Mutating a nanobody against D,D-heptose 1,7-bisphosphate phosphatase

The target is bacterial D,D-heptose 1,7-bisphosphate phosphatase: MANKAIFFDRDGTLNEDVDYLYEPEKFIWVEGAVAAIRWANAHGYIVVVVTNQSGIARGYYDEAAVLRLHDWMNAQLTKHGAHIDAFYYCPHHPEAEIPAYRKPCDCRKPAPGMILRAIREHDIDPAASYLFGDGARDIEAAESAGVRGVRYTGGSLLDCVQAAVESPRYNEWI

The starting nanobody, numbered sequentially along its chain: QVQLVESGGGLVQAGGSLRLSCAASGSTSGINVMGWYRQAPGKQRELVAAIGLFGMTVYADSVKGRFTLSRDNAKNTVYLQMNSLKPEDTAVYYCNVEARRSYWGQGTQVTVSS

Here is the predicted structure of the unmutated complex.
Amino acid sequence: MANKAIFFDRDGTLNEDVDYLYEPEKFIWVEGAVAAIRWANAHGYIVVVVTNQSGIARGYYDEAAVLRLHDWMNAQLTKHGAHIDAFYYCPHHPEAEIPAYRKPCDCRKPAPGMILRAIREHDIDPAASYLFGDGARDIEAAESAGVRGVRYTGGSLLDCVQAAVESPRYNEWI
Amino acid sequence: QVQLVESGGGLVQAGGSLRLSCAASGSTSGINVMGWYRQAPGKQRELVAAIGLFGMTVYADSVKGRFTLSRDNAKNTVYLQMNSLKPEDTAVYYCNVEARRSYWGQGTQVTVSS
């Protein structure tokens, strides 16, 4: 049986965007983000993070720092009865300072590679799934993977998620 | 304080295998990331592999497919299985544990002969 998922962009969607964030002490949850994750957990969604992390490519921090922040996020969420099921990140950039990360890839959004990998690894039905992100590249990546993309533009992330998932489709009543 | 005990290094022929282990003891509550870095003579220390409390892993591209990191949370121990070893893998390998502070092992020498 295929799973349904809610995908989240990280910076600018789950947490305040402070450019090249890797330190837990600088991490600030967006309004309603923890509640949105808990809501998704309670409604049978696999919760997946998909994030571009070009700071790795630029040498500002390494992949272990990203893993540490993501592990810390789940530790925080556990205190609130919530969890993220999987994290995917893209460490590449075509102008990388670090040669190992200066290469073409399928994972850097707007390419859908992280979403497609999550779909494969977690047996996700893209038609039953949503992606929430604050940038056009997030929506483009979602659409390329067959996942419904929803732009987050501010306010409570929980309200954004509930409105997209629980609202009847327009014209469904006609 | 966290104390780290590393083991498993040594000399091996190219194509061979070694298994490193690192056991953490002392004030181990709050450990979230454990892993390995390596430093060859004249080079910068580089990440080899790391694993989080919830099982997420990262590997350096140069070791993907050859090295496998695993973790026993009950023993606060991390294991690095190193297969298909190459002379380029020759280095001092340092266990790293991230908690409130970063802790480092003394290092264990791995030497791969051609």

Every structure and outcome here comes from prediction, with nothing measured.

Trial 1 makes p.Val33Trp in the binder's CDR1 and scores far below the starting design. Val33 rests against the target's helical Leu67 and Arg68, whereas the tryptophan variant has no reliable predicted pose. The indole is probably too large for a spot that suits valine, so the start remains the running best.

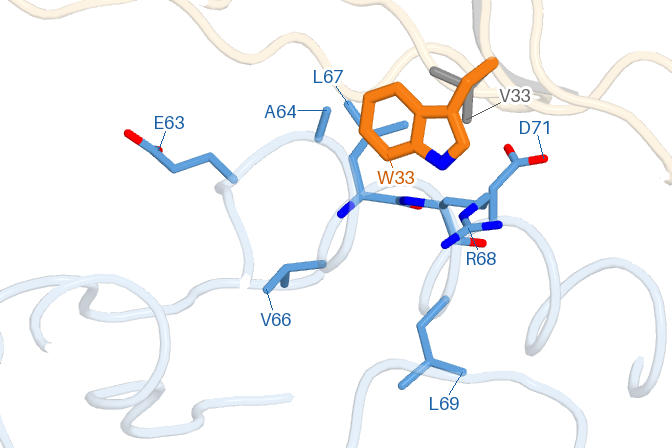
p.Val33Trp is overlaid on the earlier pose near target Leu67, Arg68 and Asp71, with the old side chain gray, the new one orange and target residues blue. The close-ups each come from a single predicted structure, whose polar contacts are dashed; some don't hold up in repeat predictions, and the text doesn't count them.

Trial 2, p.Glu98Asp in CDR3, scores about level with the running best. The shorter acid keeps both the packing and the salt bridge to target Arg68, and binder Asn96 gains a hydrogen bond to that arginine. Either acid can apparently reach it, and Glu98 stays.

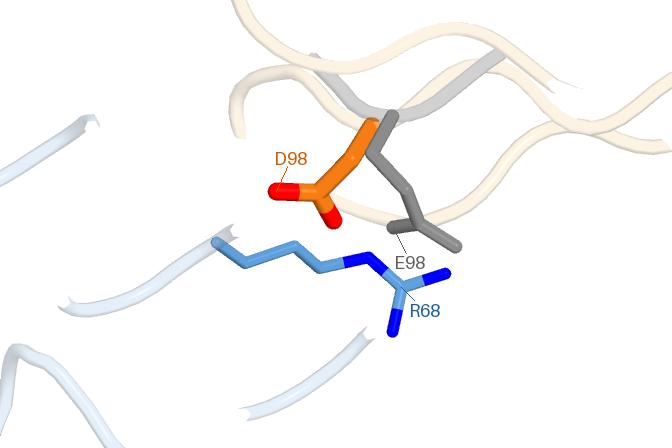
p.Glu98Asp is shown beside target Arg68.

Trial 3 combines p.Gly52Tyr and p.Phe54Tyr in CDR2 with p.Glu98Phe, and the result scores below the running best. Binder Gly52 only grazes target Leu67 and Asp71, while Phe54 lies against Asp71, Asn74 and Ala75 and hydrogen-bonds to Asp71 through its backbone. The variant cannot be placed with confidence. Crowding at 52 or losing the acid at 98 could contribute, but the effects are inseparable.

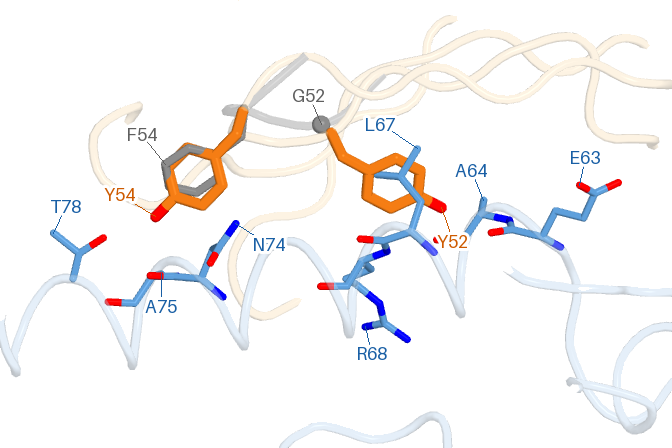
p.Phe54Tyr and p.Gly52Tyr are overlaid on the earlier pose near target Leu67, Arg68, Asn74 and Ala75.

With p.Asn32Val, p.Val33Phe, p.Leu53Ile and p.Phe54Tyr, trial 4 scores far below the running best. These CDR1 and CDR2 positions all face the target helix carrying Leu67 and Asp71, and no dependable pose survives. A ring at 33 may crowd that helix, as suspected for tryptophan, though any of the mutations could matter.

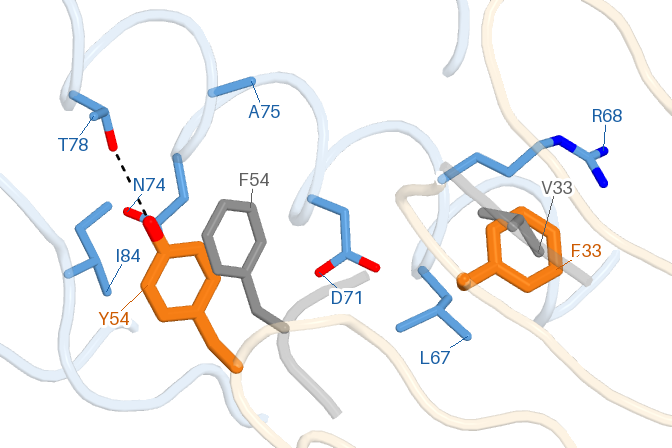
p.Phe54Tyr and p.Val33Phe appear with target Leu67, Arg68, Asp71, Asn74 and Ala75.

Trial 5 tries p.Leu53Phe alone, which scores above the running best and replaces it. Both residues make the same backbone hydrogen bond to target Asp71, so the contacts do not explain the gain. Binder Glu98 even loses its salt bridge to target Arg68, suggesting that this pairing is dispensable.

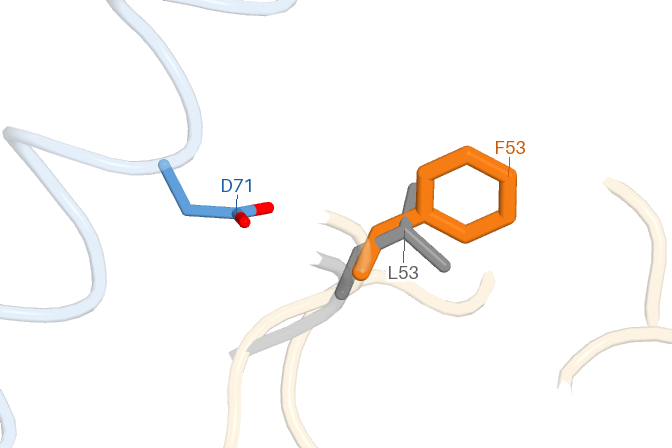
p.Leu53Phe is shown next to target Asp71.

In trial 6, p.Asn32Lys scores below the running best and is dropped. A lysine near target Asp71 might seem attractive, but like the asparagine it only brushes the acid, forming no salt bridge. Binder Phe54 also stops packing against Asp71, which may account for the decline.

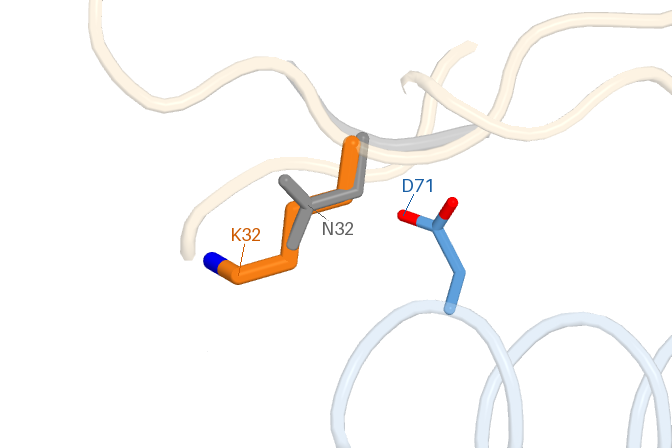
p.Asn32Lys is shown near target Asp71.

Trial 7 brings together p.Phe53Ser, p.Val58Phe and p.Glu98Gly and scores above the running best, so all three carry forward. Ser53 keeps the backbone hydrogen bond to target Asp71 and adds a side-chain bond, a natural role for a hydroxyl beside a carboxylate. In CDR2, Phe58 covers target Glu63 and Leu67 as valine did, while Gly98 largely gives up contact with Arg68. In the binder framework, Tyr37 regains a hydrogen bond to target Asp62, and Leu47 now packs against Glu63. No single mutation can take the credit.

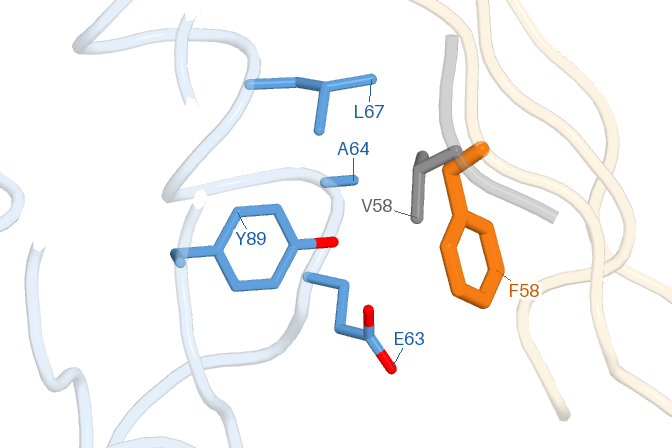
p.Val58Phe is drawn with target Glu63, Ala64, Leu67 and Tyr89.

Trial 8 applies p.Ser53Arg, p.Phe54Gln and p.Phe58Arg, scoring far below the running best. It removes the serine hydroxyl from target Asp71 and takes the aromatic rings off Ala75 and Leu67, leaving no trustworthy pose. Changing so much of CDR2 at once says little about each residue.

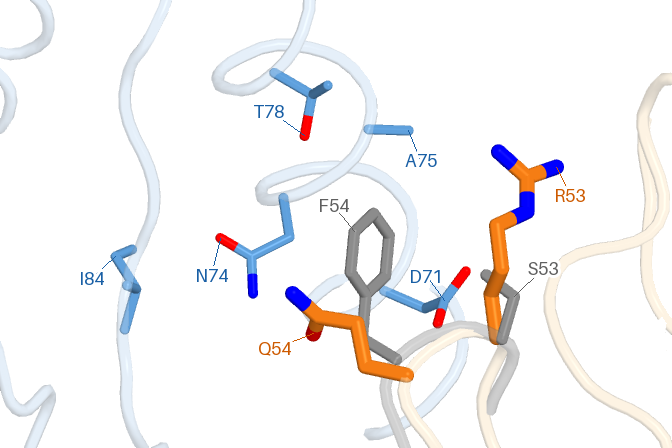
p.Phe54Gln and p.Ser53Arg are overlaid on the earlier pose by target Asp71, Asn74 and Ala75.

The set p.Ala50Asp, p.Phe54Leu, p.Phe58Asp and p.Arg100Pro in trial 9 also scores far below the running best. Binder Ala50 lightly touches target Leu67, Phe58 packs against Leu67 and Glu63, and Arg100 in CDR3 has no lasting contact. The variant's placement is uncertain. Acids beside a hydrophobic leucine and a negative glutamate are plausible liabilities, as is losing the ring at 54.

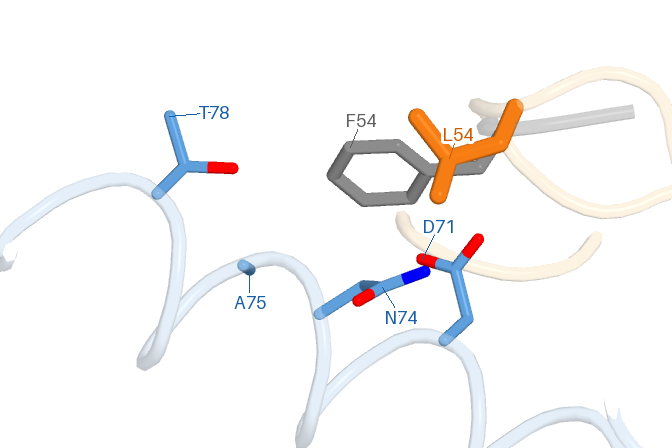
p.Phe54Leu is overlaid on the earlier pose beside target Asp71, Asn74, Ala75 and Thr78.

For trial 10, p.Val33Tyr, p.Phe54Tyr and p.Ser102Trp together score far below the running best. Binder Ser102 in CDR3 has no consistent target contact to lose, but Val33 and Phe54 both sit on the helix. The prediction finds no convincing pose, consistent again with too much bulk at 33, although that change is not isolated.

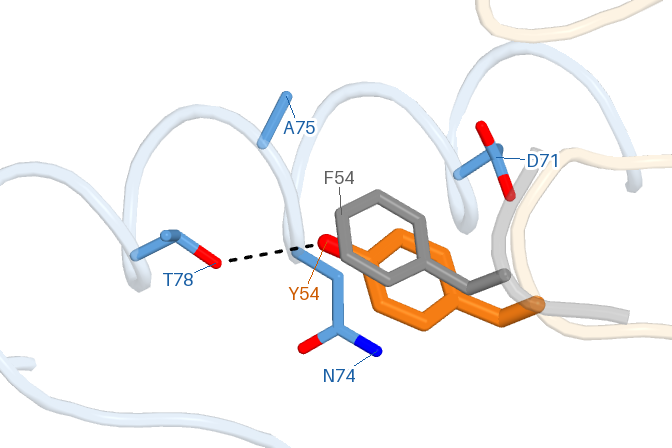
p.Phe54Tyr is shown with target Asp71, Asn74, Ala75 and Thr78.

Trial 11 introduces p.Phe54Val, p.Gly98Asn and p.Ala99Val, and it scores far below the running best, without a reliable pose. The two CDR3 residues originally contribute little beyond Gly98 skimming target Arg68. Valine may be too short to replace phenylalanine across target Asn74 and Ala75, though altered CDR3 shape could also matter.

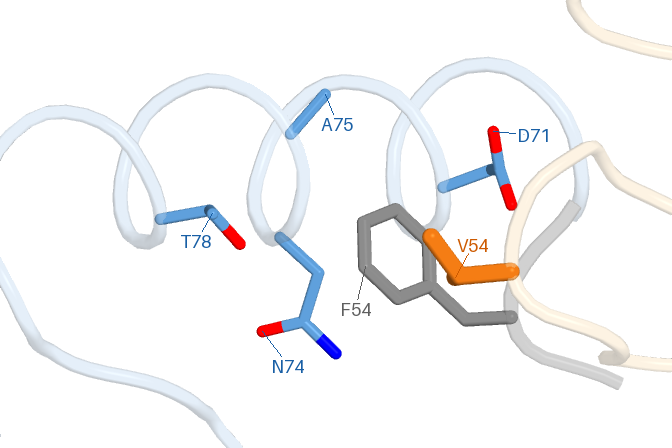
p.Phe54Val is shown against target Asp71, Asn74, Ala75 and Thr78.

Combining p.Val33Leu, p.Gly52Ser, p.Phe54Arg and p.Thr57Val, trial 12 scores far below the running best. Binder Gly52 and Thr57 make only glancing contact with target Asp71 and Leu67, respectively, while the other two provide real packing. No clear pose emerges. Disturbing Val33 and Phe54 together is a likely cause, but serine could also constrain the loop where glycine did not.

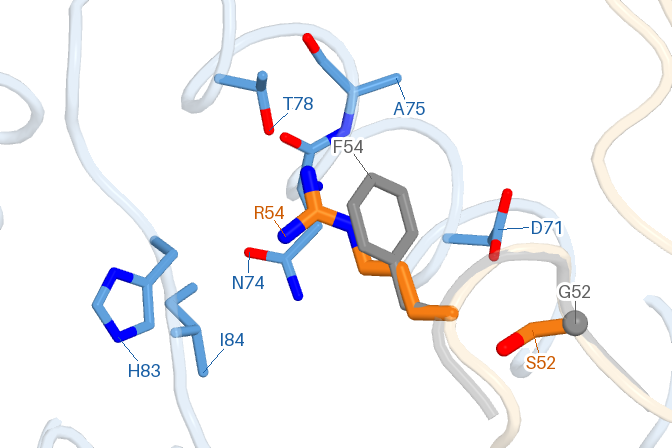
p.Phe54Arg and p.Gly52Ser are overlaid on the earlier pose near target Asp71, Asn74 and Ala75.

Trial 13 makes p.Gly52Arg, p.Ser53Arg and p.Thr57Asp, which score far below the running best. Although Val33 and Phe54 are intact, the binder cannot be positioned reliably. The arginines could complement target Asp71 in charge, but perhaps lack room where glycine and serine approach the helix.

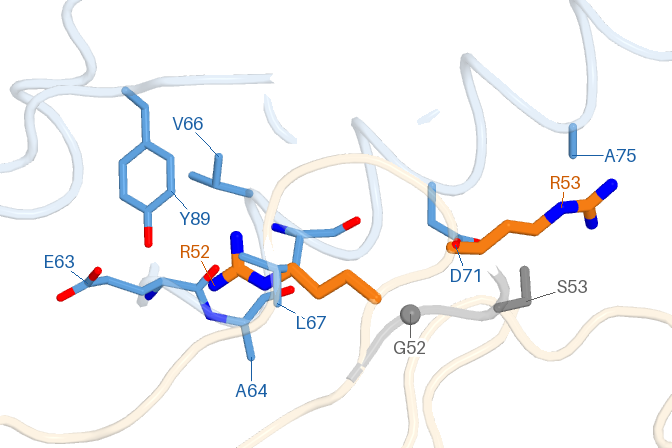
p.Gly52Arg and p.Ser53Arg are overlaid on the earlier pose around target Leu67, Asp71 and Ala75.

In trial 14, p.Asn32Asp, p.Phe58Arg, p.Arg100Asn and p.Arg101Gly score above the running best, and all four are kept. The pose shifts. Arg58 still packs against target Leu67 but trades Glu63 for Tyr89 on a strand, packing against it and hydrogen-bonding to both its backbone and side chain. Arginine's long stem and polar tip suit that double role. Since it also appeared in trial 8, its value may depend on the accompanying mutations.

Binder Asn32 had packed against target Asp71 and bonded to the Arg68 backbone, whereas Asp32 simply puts a like charge near Asp71. Asn100 has no lasting contact, and Gly101 just reaches Arg68. Binder Val33 extends its packing to target Asp71, and Tyr37 moves from Asp62 to Ala64. Meanwhile binder Leu47 leaves Ala64, and Phe54 loses its backbone bond. The gain belongs to the whole set.

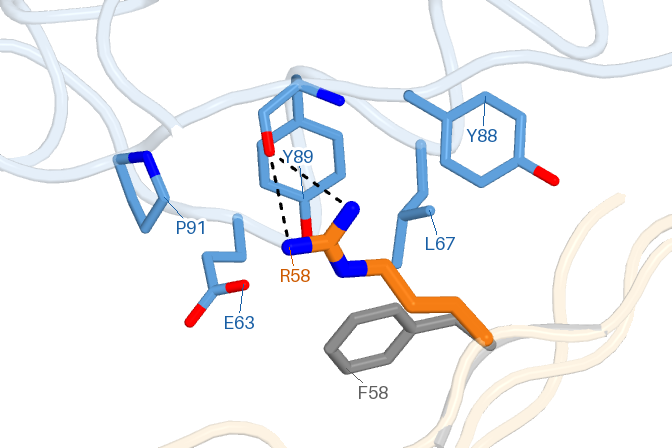
p.Phe58Arg is shown with the old binder overlaid on the new pose, near target Glu63, Leu67 and Tyr89.

Trial 15, with p.Asp32Glu, p.Phe54Ser and p.Ser102Gly, scores far below the running best. Gone are the binder's Phe54 packing around target Ala75 and its Ser102 hydrogen bond to Arg68. The model moves to another surface, where Glu32 lies against target Ala136, Ile139 and the like-charged Glu140, and Ser54 hydrogen-bonds to Glu140. These contacts apparently cannot compensate for leaving the original site.

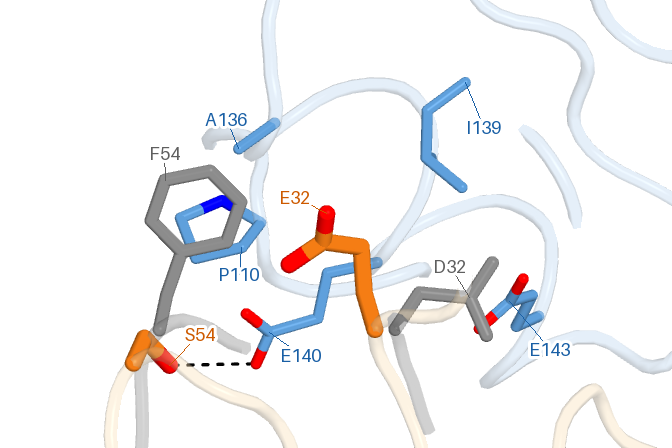
p.Asp32Glu and p.Phe54Ser are shown with the old binder overlaid on the new pose, near target Ala136, Ile139, Glu140 and Glu143.

Trial 16 makes the single reversion p.Asp32Asn and scores far below the running best. Removing a negative charge beside target Asp71 looks helpful on paper, yet the pose becomes unreliable. Asp32 therefore matters to the prediction in this background, for reasons its contacts do not reveal.

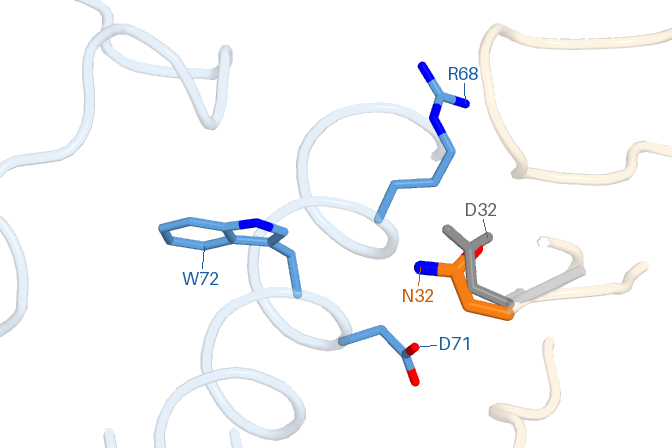
p.Asp32Asn is overlaid on the earlier pose beside target Arg68, Asp71 and Trp72.

The overall best comes from trial 14. It scores far above the start, has a confidently predicted interface, and carries p.Asn32Asp, p.Leu53Ser, p.Val58Arg, p.Glu98Gly, p.Arg100Asn and p.Arg101Gly.

Its sequence is: QVQLVESGGGLVQAGGSLRLSCAASGSTSGIDVMGWYRQAPGKQRELVAAIGSFGMTRYADSVKGRFTLSRDNAKNTVYLQMNSLKPEDTAVYYCNVGANGSYWGQGTQVTVSS

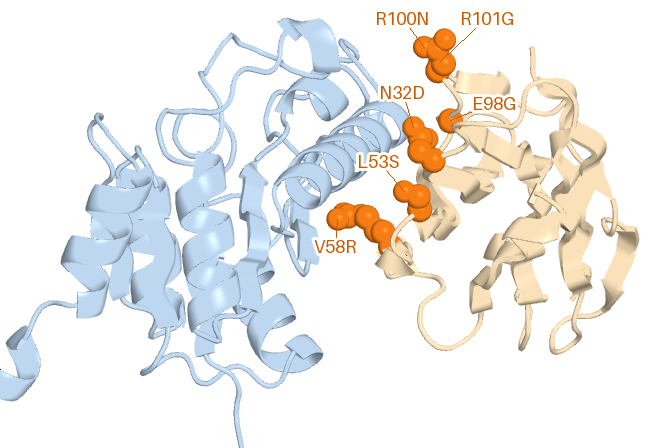
The final complex shows the target in pale blue, the binder in pale orange and side chains differing from the start as orange spheres.

The predictions favor a binder that fits closely along the target helix from Leu67 to Ala75. That means compact, hydrophobic Val33 against Leu67 and Arg68, small polar Ser53 bonding to Asp71, and aromatic Phe54 over Asn74 and Ala75. Every variant replacing Phe54 scores lower, though none changes it alone. In the final background, binder position 32 favors aspartate over asparagine.

Around this core, binder Arg58 reaches target Tyr89, Met56 packs against Asp85 and Phe87, and Ser102 bonds to Arg68. The framework contributes too, with Tyr37 on target Ala64, Leu47 on Glu63 and Leu67, and salt bridges from binder Asp61 and Lys64 to target Arg117 and Glu121, respectively. An acid at binder position 98 appears unnecessary.

The predictions disfavor tryptophan at 33 and lysine at 32. With less certainty, because the mutations come in groups, they also argue against other enlargements at 33, replacing Gly52, arginine at 53, and acids at 50, 57 or 58.